A methionine on one of the target's helices lies at the heart of this binding site, touched by both helices of a 64-residue minibinder. The target is a PilZ domain-containing protein, possibly just one domain of it.

Target sequence: MGRFIPHPDDVPVELTLRKHACISRQRLHTISLGGMACNYHRAWRRGTALEVRMPTLGENACYNGYVAWCLRRKHGYLVGIAFIDEQTLFRARMSEQVCQIARYCHLHEPQAEQRQIEVLAQQWVEQHAAEFSHARVHQAFMQPALD

Starting binder: QNELLIILYILFEEYKKRMLKELKPNRKEKRRYQKMFQEFMEEMQKLMEEKEKKKKKKKKKKKQ

The two are predicted to dock like this:
């Protein structure tokens, strides 16, 4: 639970079904590595193979995973998504942060020039890394090293 | 404008700095993280190139 990072609601993410899924020892291991937690309007069955897409990065930005857990909430569901391996988890987390920074830049300067983007991205990194840096750095880089 | 590439560069420099300072990885761990970063950077560059070529194809008349 503490290793599943909540995905912000205002950053686009798409979940689509992948048909050829089988649960293996590798996938059971990767559940313990953590993943992403997304609010979603429908339930997903545990073990369902998913493709997570991040449209901000383009149509080919996708990360293969599967449903680790699904919790009912007052309005919809919270879906925990594990990824197929350590590298995919790393890529998904880095991509998510790129999307968050892009959203931040857009909200503050919709017509930002290159120099302004550099400043805003620096601000985002300092704000989020300074407040929760050990947890985010550890989860992004060291989770695979835990076993 | 490749705003996503700029964001990517800034994000990677910060995490690389923090990894070296806070986690103090051994040689094997450092090589592993460097490989993961390099592969991700290559993936992102490819995604950005595909996105730009697909949408800006018709603007080539500007060059010649």
């Amino acid at each position: 639970m503490g290793r599943f990072i909540p995905h912000p609601d205002d950053v686009p993410v798409e979940l689509t079904l992948r048909k050829h899924a089988c649960i293996s020892r590798q996938r059971l291991h990767t559940i313990s590595l953590g993943g992403m937690a997304c609010n979603y309007h429908r339930a997903w069955r545990r073990g369902t193979a998913l493709e997570v897409r991040m449209p901000t990065l383009g149509e080919n930005a996708c990360y293969n995973g599967y449903v680790a857990w699904c919790l009912r909430r007052k309005h919809g569901y919270l879906v925990g998504i594990a990824f197929i391996d350590e590298q995919t988890l790393f890529r998904a987390r880095m991509s998510e942060q790129v999307c968050q920074i892009a959203r931040y830049c857009h909200l503050h300067e919709p017509q930002a020039e290159q120099r302004q983007i550099e400043v805003l991205a620096q601000q985002w990194v300092e704000q989020h890394a300074a407040e929760f840096s050990h947890a985010r750095v550890h989860q992004a880089f060291m989770q695979p090293a835990l076993d | 404008q490749n705003e996503l590439l700029i964001i990517l560069y800034i994000l990677f420099e910060e995490y690389k700095k923090r990894m070296l300072k806070e986690l103090k990885p051994n040689r094997k761990e450092k090589r592993r993280y460097q490989k993961m970063f390099q592969e991700f950077m290559e993936e992102m560059q490819k995604l950005m190139e595909e996105k730009e070529k697909k949408k800006k194809k018709k603007k080539k008349k500007k060059k010649q």

All structures here are computed, so every binding effect is a prediction and not a measurement. Each mutant is built on and compared with the baseline, the best design so far. Edited residues are the binder's, and the residues they touch are the target's.

E39, in the binder's second helix, hydrogen-bonds to target Q87. What consequence does E39L have for binding? Essentially none is predicted. Leucine only grazes Q87, so the hydrogen bond seems dispensable.

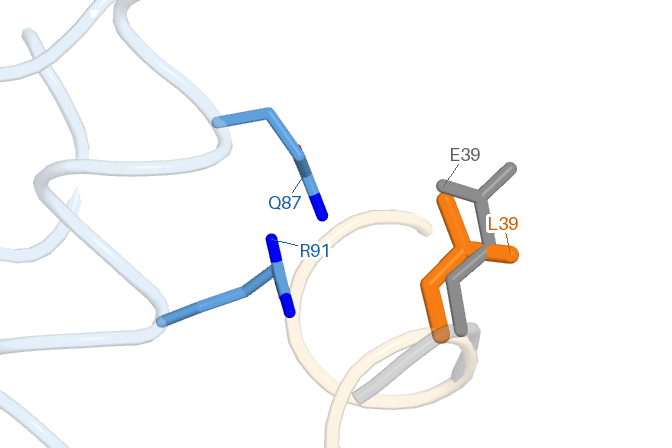
E39L beside target Q87 and R91, with the old side chain gray, the new one orange and target residues blue. These views use one predicted model apiece and draw its polar contacts as dashes; the discussion ignores those that don't recur across predictions.

Neighboring F40 rests against target F90, R91, M94 and S95. Would you keep F40W or drop it? Keep it; predicted binding improves, and it becomes the baseline. Tryptophan gives up F90 but reaches V98 and hydrogen-bonds to S95. Its larger ring and NH donor probably suit this partly polar patch.

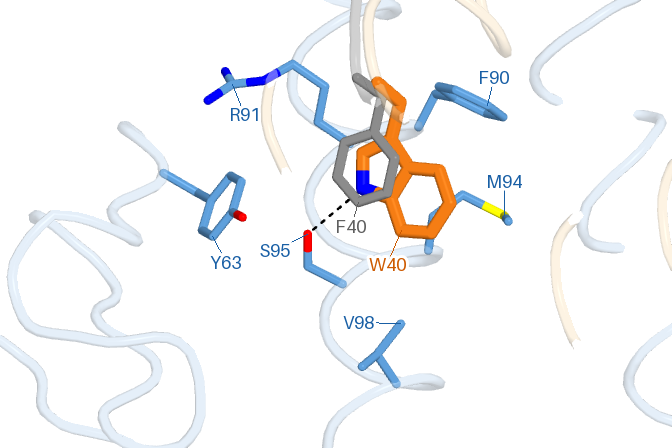
F40W with target F90, R91, M94, S95 and V98.

In the second helix, R32 now only brushes target E86, while M36 lies against F90. Is R32A with M36L affinity-enhancing, affinity-reducing or affinity-neutral? Neutral, by prediction. Alanine skims M142 and leucine meets Q87, F90 and F141, while binder E39 and M48 lose their contacts. Gains and losses may cancel.

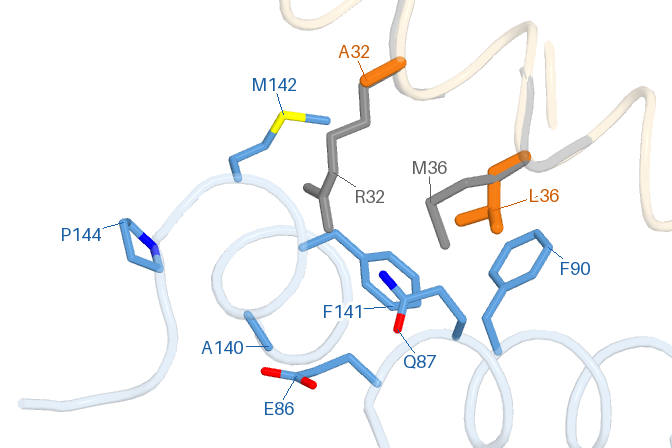
R32A and M36L near target E86, Q87, F90, F141 and M142.

Y33, in the same helix, has no stable partner in the baseline. What does Y33H do to binding? Modeled binding is about unchanged. Histidine finds no partner either, which likely explains why the swap matters little.

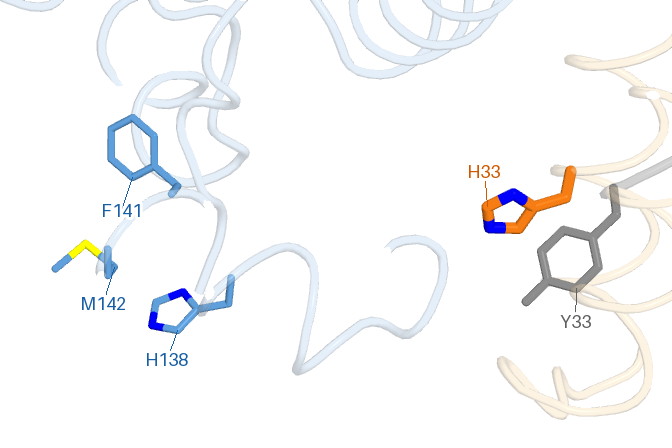
Y33H near target H138, F141 and M142.

E39 still hydrogen-bonds to target Q87. Would you keep or drop E39D? Either way; predicted binding hardly shifts, so the baseline stands. The shorter acid scarcely reaches Q87, again suggesting that this bond contributes little.

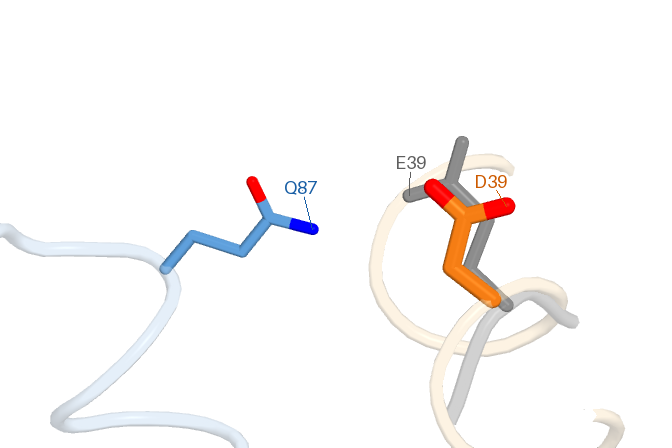
E39D beside target Q87.

In the second helix, E29 has no lasting contact, and L47 leans on target loop residues N60 and A61. How would you categorize E29Q with L47A? Affinity-reducing, in the model. Glutamine meets M142, but alanine only grazes L57 and A61, and binder M48 leaves L57. Poorer packing against the loop is a plausible cause, though neither edit is tested alone.

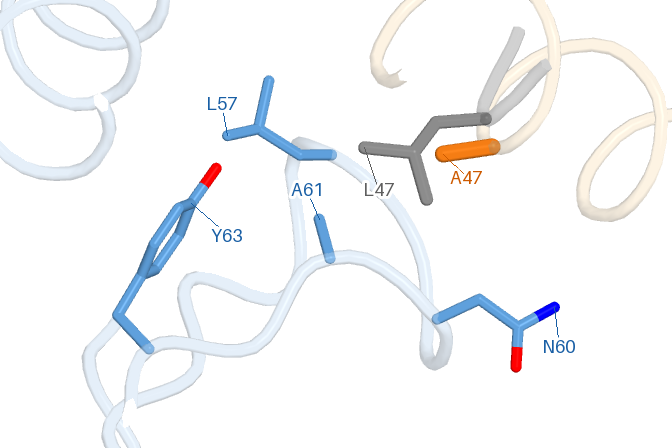
L47A with target L57, N60, A61 and Y63.

In the first helix, L8 lightly touches target V98, while E14 contacts V125 and hydrogen-bonds to Q122. What consequence do L8Y and E14D have together? Predicted binding stays about level. Tyrosine settles against V98, and aspartate keeps V125 but loses Q122, perhaps an even trade.

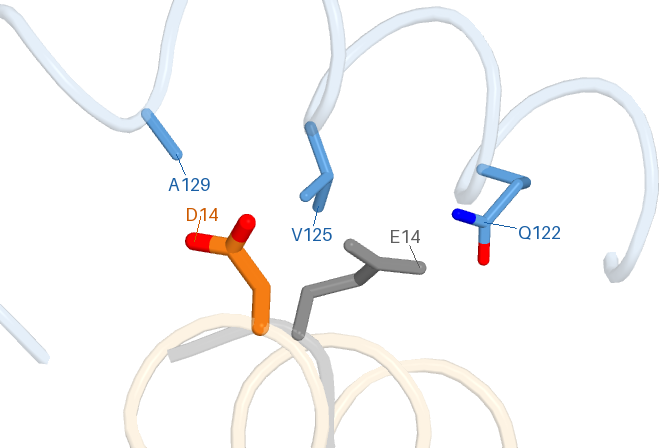
E14D near target Q122, V125 and A129.

L4, in the first helix, skims target T56, V98 and A102, and F37, in the second, covers F90 and M94. Keep or drop L4M with F37Y? Either way; computed binding is much the same. Methionine remains peripheral, while tyrosine preserves the ring's packing and hydrogen-bonds to H134 and H138. The added bonds bring no evident gain.

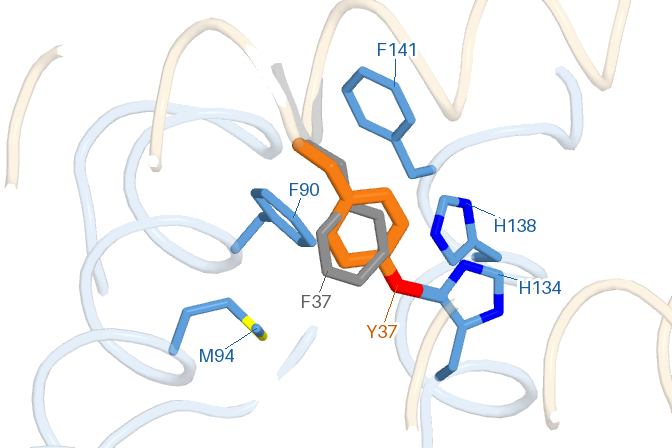
F37Y with target F90, M94, H134 and H138.

R18, in the first helix, touches target A129, and R32 brushes E86. Which category fits R18W with R32Q? Affinity-neutral, as modeled. Tryptophan shifts to S133 and glutamine grazes F141, so neither arginine appears essential.

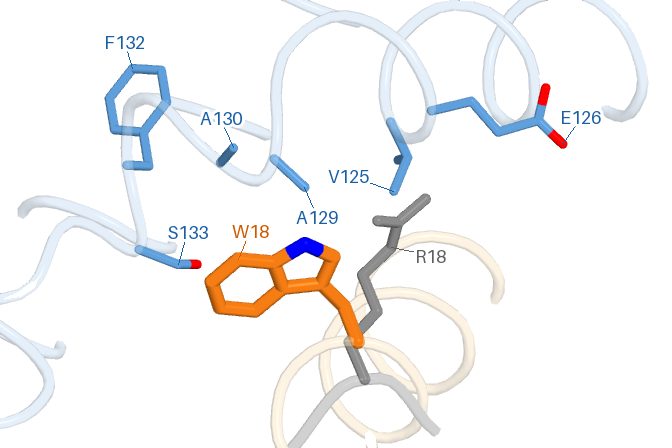
R18W near target V125, A129, F132 and S133.

Y33 lacks a firm contact, and M44, further along the second helix, meets target L57. What do Y33V and M44L do to binding? It is predicted to weaken. Valine reaches F141, but leucine leaves L57 and only skims Y63 and S95. Binder M36 also loses F90, and F37 loses M94. Branched leucine may fit less well than flexible methionine, though valine could share the blame.

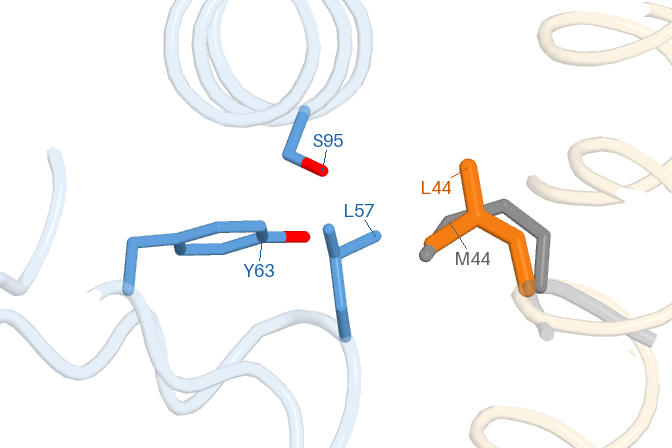
M44L with target L57, Y63 and S95.

I7, in the first helix, nestles among target V98, I101 and A102, and R18 touches A129. Would you keep I7E with R18W? Drop it; predicted binding suffers greatly, and no reliable bound structure emerges. Because R18W was tolerated earlier, suspicion falls on I7E, which would bury a charge in a hydrophobic patch.

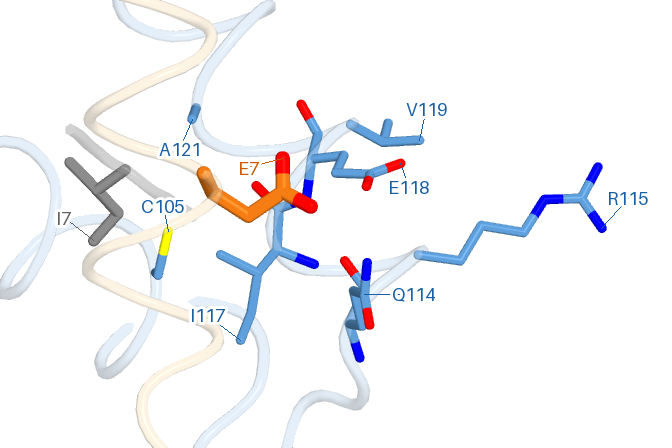
I7E, laid onto the baseline's pose, near target C105, I117, E118 and A121.

L23, in the first helix, grazes target H134, and F37 covers F90 and M94. How would you classify L23Y with F37R? Strongly affinity-reducing, by prediction, with no dependable placement of the binder. Tyrosine was tolerated at 37, so trading a ring for a charge against nonpolar residues is the likelier problem, although L23Y cannot be cleared.

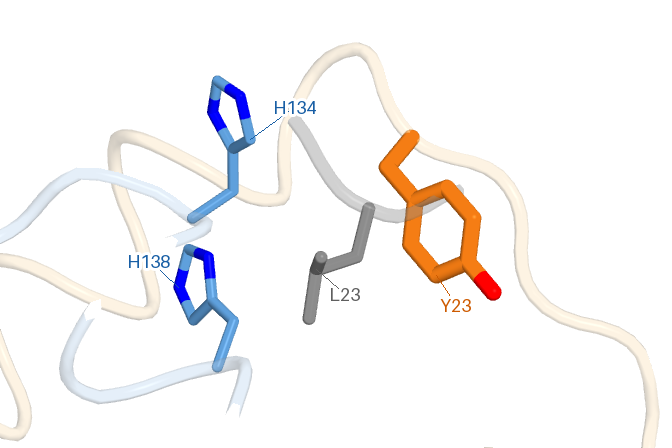
L23Y, superimposed on the baseline's pose, near target H134 and H138.

I7 sits among target V98, I101 and A102, and K54, far along the second helix, forms a salt bridge with E59. What follows from I7Y with K54M? Modeled binding becomes weaker. Tyrosine keeps those neighbors and adds C105 and I117, while methionine loses E59. The broken bridge, a crowding ring or both could be responsible.

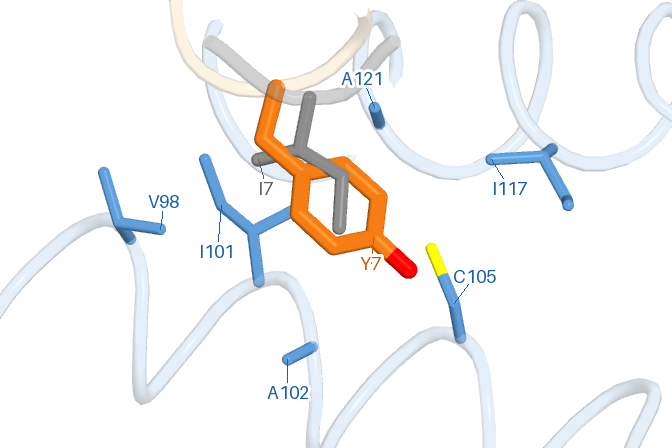
I7Y with target V98, I101, A102, C105 and I117.

Y15, in the first helix, contacts target M94 and F132 and hydrogen-bonds to Q97, while M36 lies against F90. Keep or drop Y15R with M36N? Keep it; predicted binding improves, and both edits join F40W in the baseline. Arginine retains M94 and the Q97 bond and adds hydrogen bonds to the backbone of H128 and A129. Asparagine still touches F90. Arginine's long reach and multiple donors may explain the gain, but its effect is not isolated.

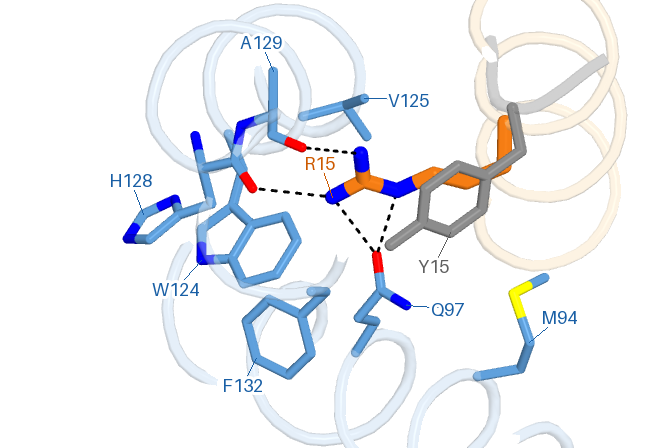
Y15R with target M94, Q97, H128, A129 and F132.

Y33 remains without a steady partner, and K54 pairs with target E59. Where do Y33A and K54T fall together? They are predicted to be affinity-reducing. Alanine touches M142, threonine loses E59, and binder N36 moves from F90 to F141. Both mutants lacking K54 fare worse, which suggests the salt bridge matters, though each carries another edit.

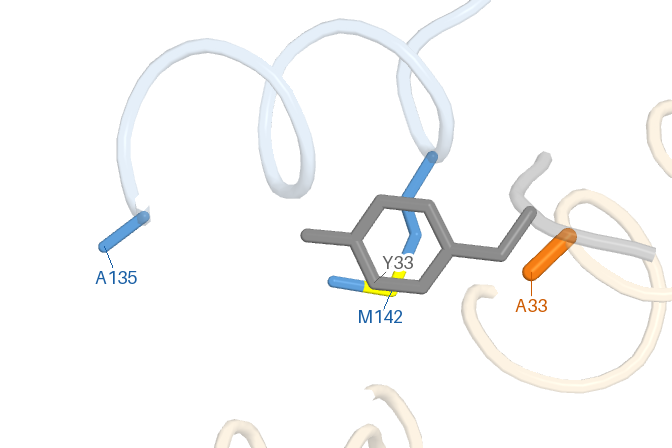
Y33A near target A135 and M142.

In the first helix, E14 now rests on target V125, and R18 only brushes V125, E126 and A129. What consequence do E14M and R18Q have? Computed binding becomes stronger, and both enter the baseline. Methionine spreads across Q122, V125 and E126, while glutamine hydrogen-bonds to the A129 backbone. Binder R15 moves its backbone bond from A129 to V125. A nonpolar chain plausibly suits V125 and avoids repelling E126, though the edits share the credit.

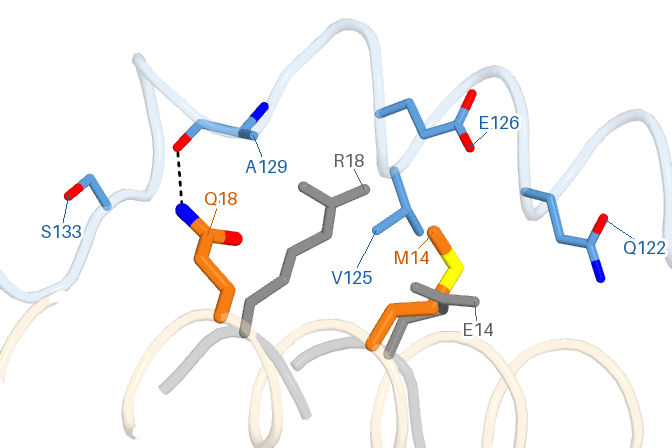
E14M and R18Q with target Q122, V125, E126 and A129.

M44 meets target L57, and L47 leans on N60 and A61. Would you keep M44Y with L47Y? Drop it; predicted binding suffers badly. Y44 trades L57 for a hydrogen bond to S95, and Y47 holds only N60. In the binder's other helix, I6, L11 and R15 lose contacts, suggesting that the bulky rings push the whole binder out of position.

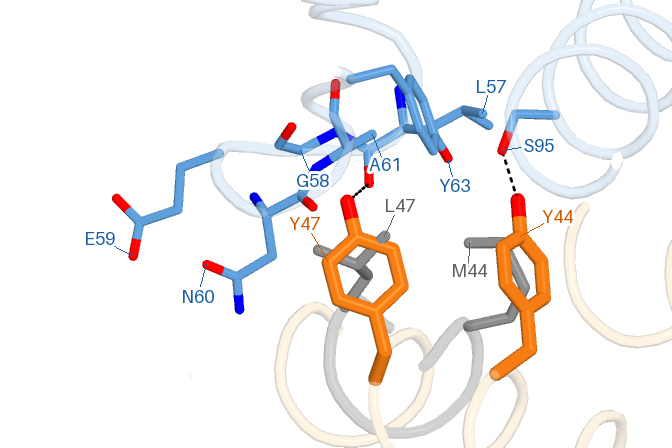
M44Y and L47Y with target L57, N60, A61, Y63 and S95.

The best design carries E14M, Y15R, R18Q, M36N and F40W. It is predicted to bind far better than the start, with a confidently modeled interface.

Its sequence: QNELLIILYILFEMRKKQMLKELKPNRKEKRRYQKNFQEWMEEMQKLMEEKEKKKKKKKKKKKQ

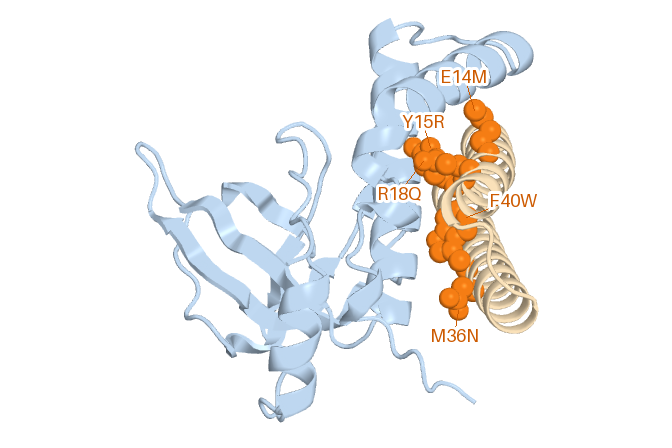
The final complex, with the target pale blue, the binder pale orange and side chains that differ from the start as orange spheres.

The predictions favor a hydrophobic core with polar anchors around it. Binder I7 and L11 cover the target's V98 and I101, an aromatic ring at 37 covers F90 and M94, and tryptophan at 40 spans M94 and V98 while bonding to S95. Along the target's V125 to A129 stretch, they favor methionine at 14 and hydrogen-bond donors at 15 and 18 that reach the backbone. Beside the L57 to A61 loop, they favor keeping the medium-sized nonpolar M44 and L47, with K54 opposite E59. Positions 32 and 39 appear forgiving. Judging from paired edits, the changes to avoid are charge at 7 or 37, shrinking 47, bulky rings at 44 and 47 together, and removing the lysine at 54.